The target is a DUF86 domain-containing protein.

Target sequence: MPSNHKTDLVYCLRILEAIGKIDVYATGFDDPFVFFEANDQKDFNASLLQLLHIGEQVNRMSEQTKTVYTQIPWQSIKTFRNIVAHDYVGVDKLIVFQTITDRLPELKQAIEHIIRTELDQNNFDNTEYDISKASDYYRHIDFNQIR

Starting minibinder sequence: MSKKEQYEQMQRELFELMKAYKANPKELDEEEFIRRFSEIIEKYKGAISEEQAKRYYDMAGMLIKVVKRQQ

Folding the sequences together gives this model.
């Protein structure tokens, strides 16, 4: 069941936090094979978990938001979970790295835009946003890019 | 060369092509990128499923969109 439009704020924040964590994990890597092998695959596996989390938040996002912000490829993002549900050859190192380097920056900017727009229109709860901004949970969101 | 080795070699070749396209999209344009990408997929088609090939083509399409936005 699609969620209430007001709860989309929390899904947006969760997506931004996940992207921010991945940015930390992927810092300093420019080669997918080096990234995969580094730190006993710790950064790769942590990033993969965050990609699955992003896909889950998109699944929970209301249809109201998805029909308004058609510039985001919602269906394509939902397939992030397919990256993990892999066969006997394992997770695709190249697709994971490409997603991180080329797709997540655009998604980040788009989600920041949704939050800003919906807060300005009072469709998202500004009090809930301010509480979230002060939270220990959202440590990897650049709130200056939102407002 | 084993199927695993062919798969990994394919990923290396695709990555290097994508890196080259991102670095200089005026020299290696969209048409040439697609042509070379397709050649690599065809070269290694015995090491991947049709579903995997489709995912790689989807990846190439997304990269093209990113590069165009940056121009």
């Amino acid at each position: 069941m699609p969620s209430n439009h007001k709860t989309d704020l929390v899904y947006c924040l969760r997506i931004l936090e996940a992207i921010g964590k991945i940015d930390v994990y992927a810092t300093g890597f420019d080669d997918p094979f080096v990234f995969f092998e580094a730190n006993d695959q710790k950064d790769f596996n942590a990033s993969l978990l965050q990609l699955l989390h992003i896909g889950e938040q998109v699944n929970r996002m209301s249809e109201q938001t998805k029909t308004v912000y058609t510039q985001i490829p919602w269906q394509s993002i939902k397939t992030f979970r397919n990256i993990v549900a892999h066969d006997y050859v394992g997770v695709d190192k190249l697709i994971v790295f490409q997603t991180i380097t080329d797709r997540l920056p655009e998604l980040k900017q788009a989600i920041e835009h949704i939050i800003r727009t919906e807060l300005d229109q009072n469709n998202f709860d500004n009090t809930e946003y301010d509480i979230s901004k002060a939270s220990d949970y959202y440590r990897h969101i650049d709130f200056n890019q939102i407002r | 060369m084993s199927k695993k080795e062919q798969y990994e070699q394919m990923q290396r070749e695709l990555f290097e092509l994508m890196k080259a396209y991102k670095a200089n999209p005026k020299e290696l344009d969209e048409e040439e990128f697609i042509r070379r990408f397709s050649e690599i997929i065809e070269k290694y088609k015995g090491a991947i499923s049709e579903e995997q090939a489709k995912r790689y083509y989807d990846m190439a399409g997304m990269l093209i969109k990113v590069v165009k936005r940056q121009q």

All structures and binding outcomes described here are computed rather than measured.

## E8V and Q11N

Under E8V and Q11N, the interface is predicted to become neither stronger nor weaker. In the binder's first helix, Glu8 gives up a salt bridge with target Lys93, and Gln11 its packing against target Phe33 and Leu94. The binder adopts another pose, where Asn11 hydrogen-bonds to the target backbone at Val91 and Asp92, perhaps compensating. The starting design remains the parent sequence.

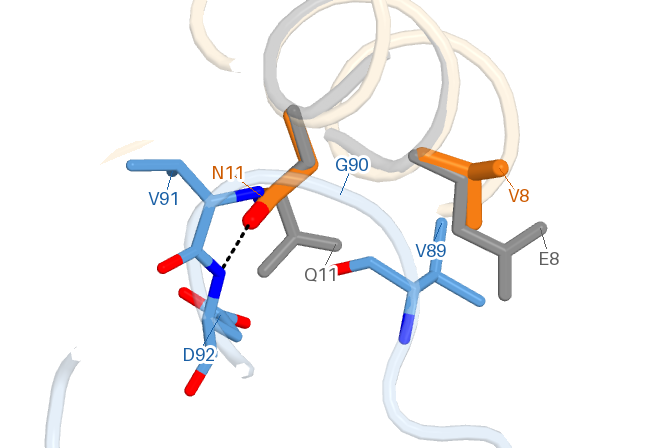
Q11N and E8V near target Val89 to Asp92, with the old binder laid onto the new pose, old side chains gray, new ones orange and target residues blue. Dashes in these pictures mark polar contacts in a single prediction; the text counts only contacts that most of the models share.

## R55Q and M62F

The R55Q, M62F variant's affinity is estimated to be higher than the parent's. In the binder's third helix, Arg55 and Met62 only graze the target. Gln55 now hydrogen-bonds to target His86 and rests against Ile95, while Phe62 lies against target Asp102, Arg103 and Glu106, plausibly covering their side-chain carbons. Either replacement could be responsible, and both are carried forward.

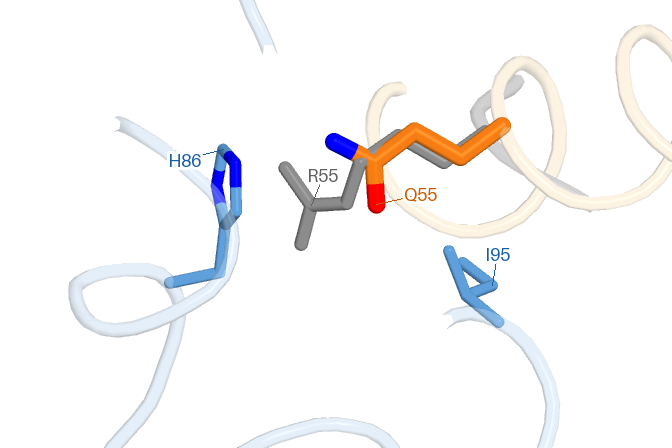
R55Q beside target His86 and Ile95.

## F15H and M18H

For F15H and M18H, the prediction is a large setback. Binder His15 stays against target Asp31 and Pro32 and adds a hydrogen bond to the Asp30 backbone, but loses the phenylalanine's contact with target Leu94. Binder His18 meets target Gln98 as methionine does. Polar rings probably suit this partly hydrophobic surface poorly.

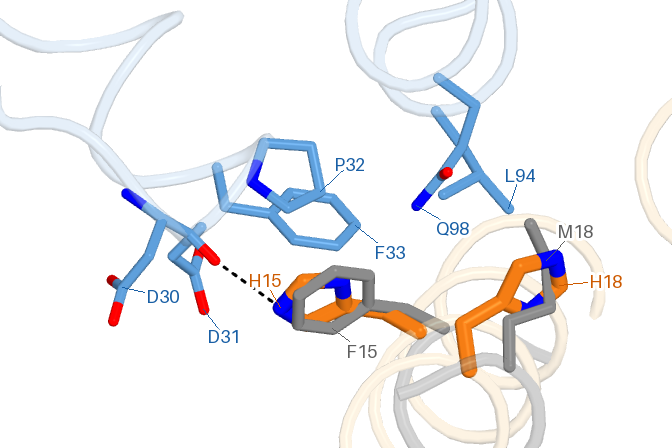
F15H and M18H with target Asp30 to Phe33, Leu94 and Gln98.

## K3W, Y7H and Q55S

With K3W, Y7H and Q55S, the modelled interface stays about as strong, and the parent sequence is retained. Binder Trp3 finds no stable partner, while His7 and Ser55 lose the hydrogen bonds to target Asp92 and His86, respectively. Neither bond appears indispensable here.

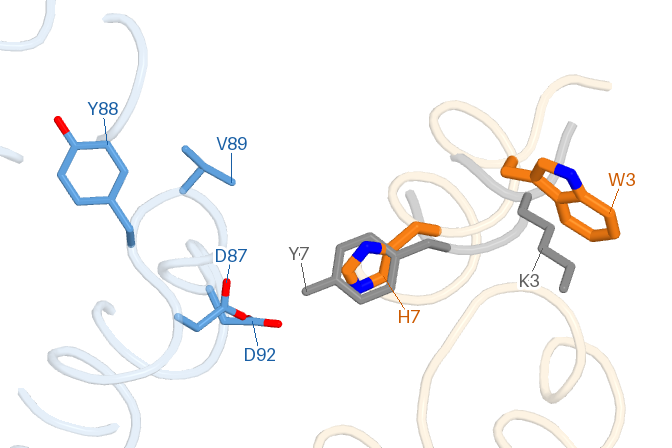
Y7H and K3W near target Asp87, Tyr88, Val89 and Asp92.

## R12V, F15T and M59T

The R12V, F15T, M59T variant's estimated affinity is far below the parent's. Binder Arg12's contact with target Phe33 disappears, as does Phe15's coverage of target Asp31, Pro32 and Leu94. The pose changes, although binder Thr59 still reaches target Leu94 and Ile95 and hydrogen-bonds to Gln98. The short, branched side chains may be unable to fill the original interface.

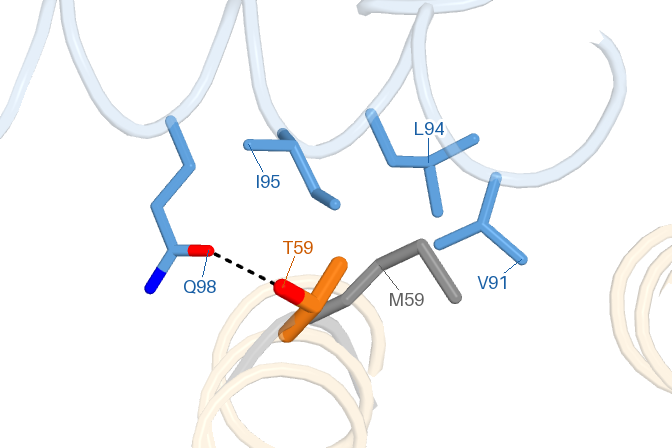
M59T with target Val91, Leu94, Ile95 and Gln98, the old binder laid onto the new pose.

## E31K, K45R and Y56F

Together, E31K, K45R and Y56F are a predicted improvement. Binder positions 31 and 45, in the second helix, have no lasting target contact before or after. Lacking a hydroxyl, Phe56 loses the hydrogen bond to target Asp92 but stays against Ile95, a natural partner for a nonpolar ring. Elsewhere, binder Phe15 gains target Phe33, while binder Gln55 loosens from target Ile95. The contacts single out no cause, and all three replacements enter the parent sequence.

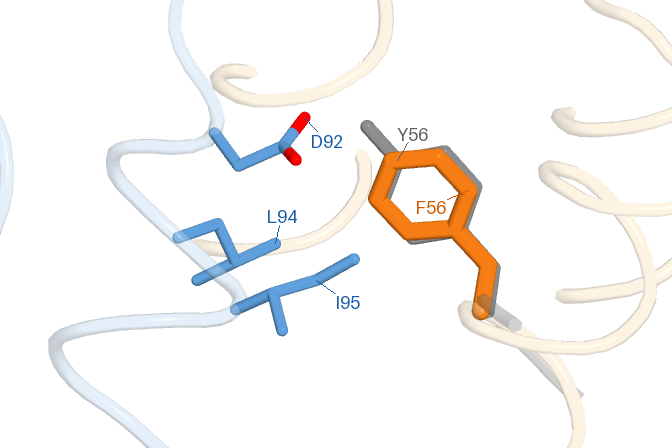
Y56F beside target Asp92, Leu94 and Ile95.

## Y7I and Q11Y

Under Y7I and Q11Y, the interface is expected to become much weaker. In the parent, Gln11 hydrogen-bonds to the target backbone at Val91, Lys93 and Leu94. Tyr11 still touches target Phe33 but does not reproduce the amide's bonds. Binder Ile7 also loses the tyrosine's contacts with target Val89, Gly90 and Asp92, so both replacements may loosen the hold on this loop.

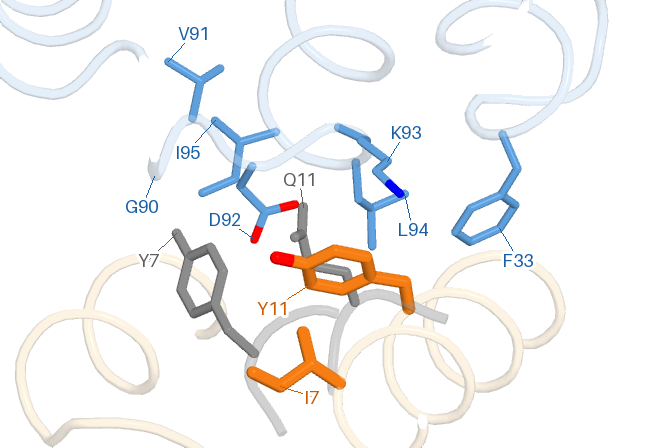
Q11Y and Y7I with target Phe33 and Gly90 to Ile95.

## Q11K, K22V and Q55H

The Q11K, K22V, Q55H variant's affinity is estimated to be far lower than the parent's. No reliable pose emerges, so its contacts are unknown. It removes binder Gln11's backbone-binding amide and Lys22's charge, which pairs with target Asp102; binder Gln55 has little contact to lose. Burying lysine beside target Phe33 and Leu94 could be costly.

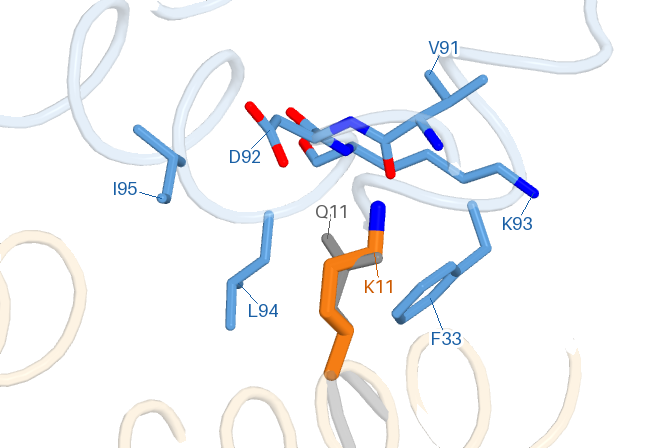
Q11K near target Phe33 and Val91 to Ile95, the variant laid onto the parent's pose.

## R12E and D58H

R12E with D58H amounts to a large predicted setback. Binder Glu12 loses the arginine's contact with target Phe33, and its negative charge may be unwelcome near target Asp31. In the altered pose, binder His58 hydrogen-bonds to target Gln98 and Asp102, where the aspartate merely skims Arg103. New hydrogen bonds need not mean a better interface.

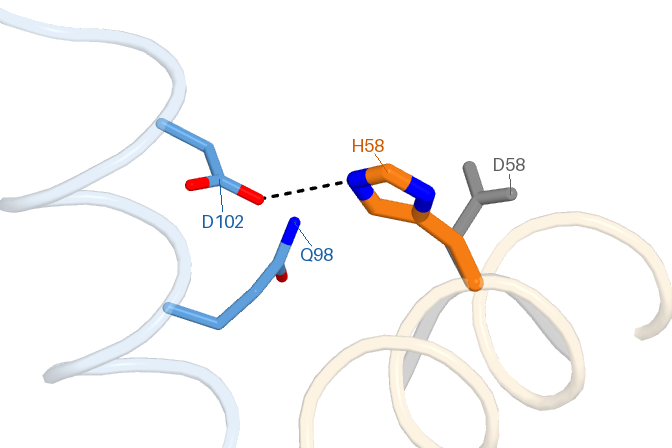
D58H with target Gln98 and Asp102, the old binder superimposed on the new pose.

## Q55M, F56V and M59R

With Q55M, F56V and M59R, the computed interface becomes much weaker, and the binder cannot be placed with confidence. In the parent, Met59 lies against target Leu94, Ile95 and Gln98, and Phe56 also covers target Ile95, while Gln55 is peripheral. Adding a charge while shrinking the neighbouring ring probably disrupts this hydrophobic cluster.

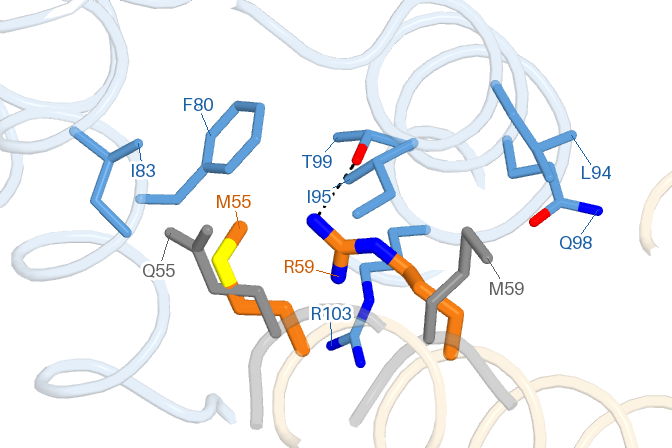
M59R and Q55M with target residues including Ile83, Leu94, Ile95 and Gln98.

## E8F, F56L and M59L

Estimated affinity for the E8F, F56L, M59L variant is lower than for the parent. The binder shifts, with Phe8 meeting target Asp87 and Val89 in place of the salt bridge to Lys93. Binder Leu59 keeps methionine's partners, but Leu56 no longer covers target Ile95. Hydrophobic character alone seems insufficient to preserve the fit.

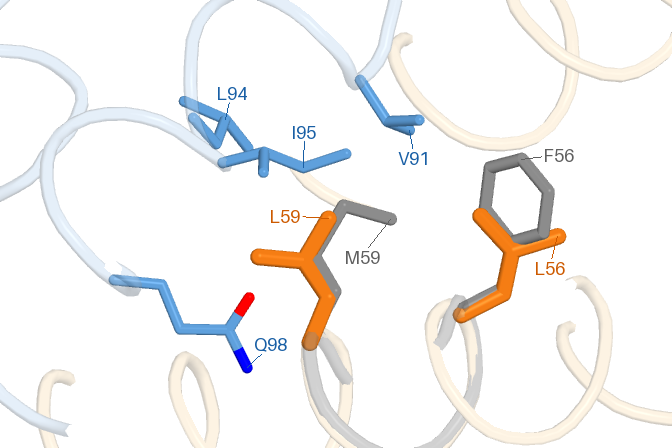
M59L and F56L with target Val91, Leu94, Ile95 and Gln98, the old binder laid onto the new pose.

## K3W and K4Y

The prediction for K3W and K4Y is a major setback. Both binder lysines only brush target Val89, and neither aromatic ring finds a lasting partner, yet the pose changes. These contacts do not explain the size of the loss.

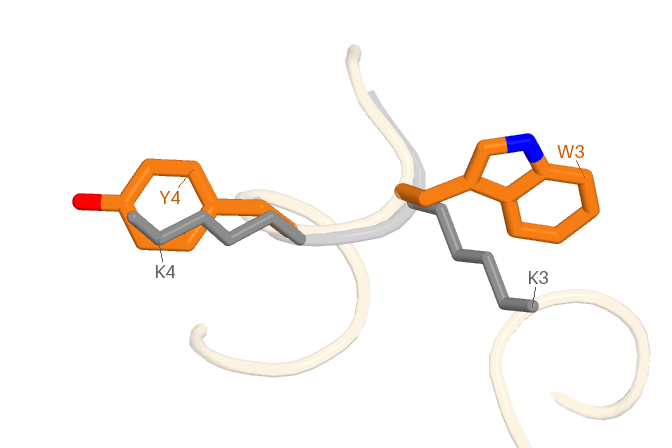
K4Y and K3W, the old binder laid onto the new pose, with no target residue close enough to draw.

## L14Y and F56V

Under L14Y and F56V, the interface is predicted to weaken greatly. Binder Tyr14 keeps leucine's contact with target Leu94, but Val56 loses the phenylalanine's contact with target Ile95. Valine is probably too short, although the bulkier, more polar Tyr14 may share the blame.

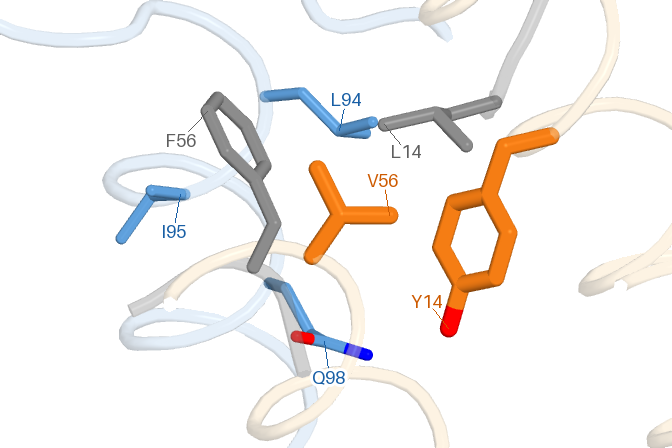
L14Y and F56V beside target Leu94, Ile95 and Gln98.

## R12F and L63F

The R12F, L63F variant's computed affinity falls below the parent's. Binder position 12 leaves target Phe33, while position 63 moves from the fringe of target Gln98 and Asp102 to lie against Pro32 and Phe33. The added rings may encourage this different, apparently poorer pose.

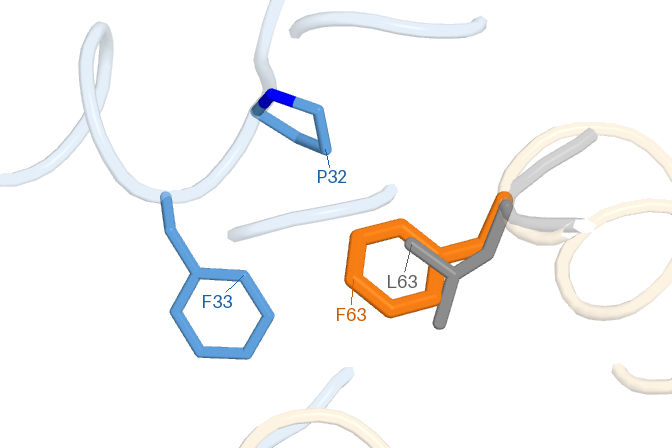
L63F with target Pro32 and Phe33, the old binder superimposed on the new pose.

## Q11M, Q55R and F62M

Taken together, Q11M, Q55R and F62M are a predicted setback. Binder Met11 preserves packing against target Phe33 and Leu94 but lacks glutamine's hydrogen bonds to the backbone. Binder Arg55 reaches target Ile83, while Met62 keeps target Arg103 and loses Asp102 and Glu106. Because these two reverse an earlier favorable pair, the loss cannot be assigned to position 11 alone.

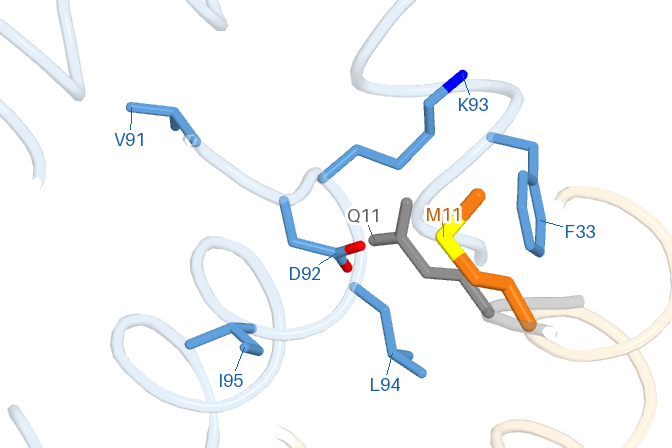
Q11M with target Phe33 and Val91 to Ile95.

## Y7L, E8Q and R12M

With Y7L, E8Q and R12M, the interface is expected to become far weaker. The first helix loses its hydrogen bond to target Asp92, its salt bridge to Lys93 and some packing against Phe33. In a new pose, binder Gln8 and Met12 gather at target Val89, and Gln8 hydrogen-bonds to target Asp87, apparently a poor exchange.

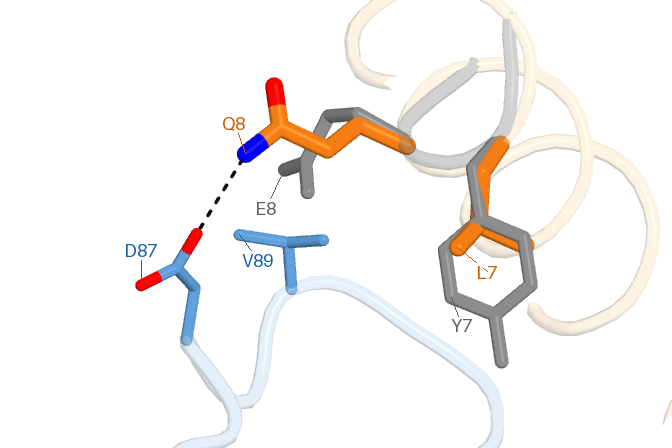
E8Q and Y7L near target Asp87 and Val89, the old binder laid onto the new pose.

## K4A and L63Y

The K4A, L63Y variant's affinity is estimated to exceed the parent's, and both replacements are kept. Like their predecessors, the new residues make only glancing contact, Ala4 with target Tyr88 to Gly90 and Tyr63 with target Gln98 and Asp102. Elsewhere, binder Tyr7 gains target Val91, and target Asp102 exchanges binder Lys22 and Phe62 for Val66. The benefit may be indirect, but the contacts leave its cause unclear.

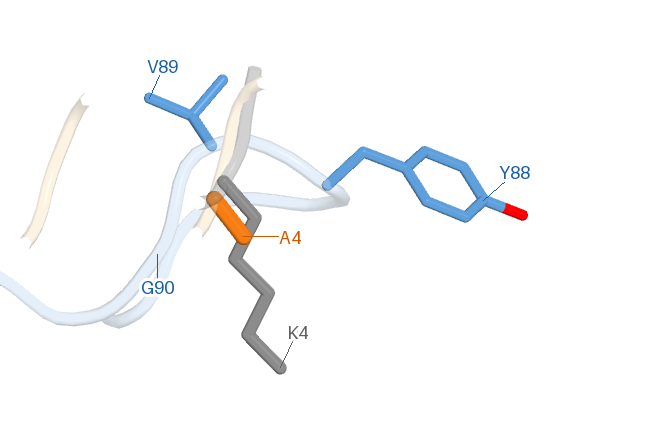
K4A beside target Tyr88, Val89 and Gly90.

## What the target asks of a binder

The best design carries K4A, E31K, K45R, R55Q, Y56F, M62F and L63Y. Its interface is confidently modelled, and it is predicted to bind far better than the starting design.

Final sequence: MSKAEQYEQMQRELFELMKAYKANPKELDEKEFIRRFSEIIEKYRGAISEEQAKQFYDMAGFYIKVVKRQQ

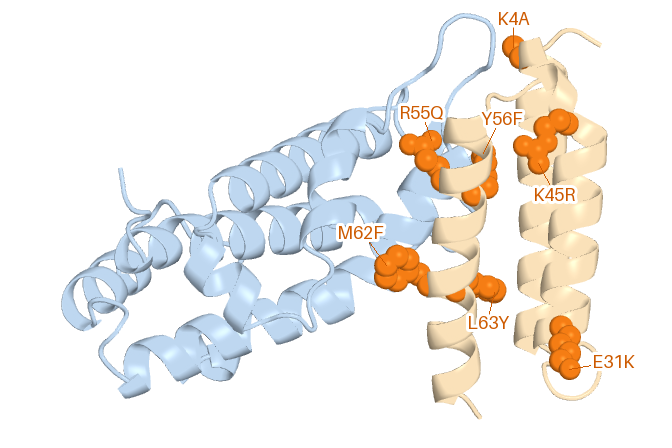
The final complex, with the target pale blue, the binder pale orange and side chains that differ from the start as orange spheres.

The predictions favor a hydrophobic surface over target Phe33, Leu94 and Ile95, supplied by binder Leu14, Phe15, Met18, Phe56 and Met59. Within it, they favor an amide at binder position 11 that can hydrogen-bond to the target backbone. Around it, binder Tyr7 meets target Asp92, Glu8 pairs with target Lys93, and Arg12 rests against target Phe33. Along the third helix, binder Phe62, Val66 and Arg69 meet target Arg103, Asp102 and Glu106, respectively.

They disfavor variants with polar residues at binder position 15, smaller aliphatic ones at 56, positive charge at 11 or 59, or the loss of Arg12. Because every variant combines replacements, these preferences remain inferences about the individual positions.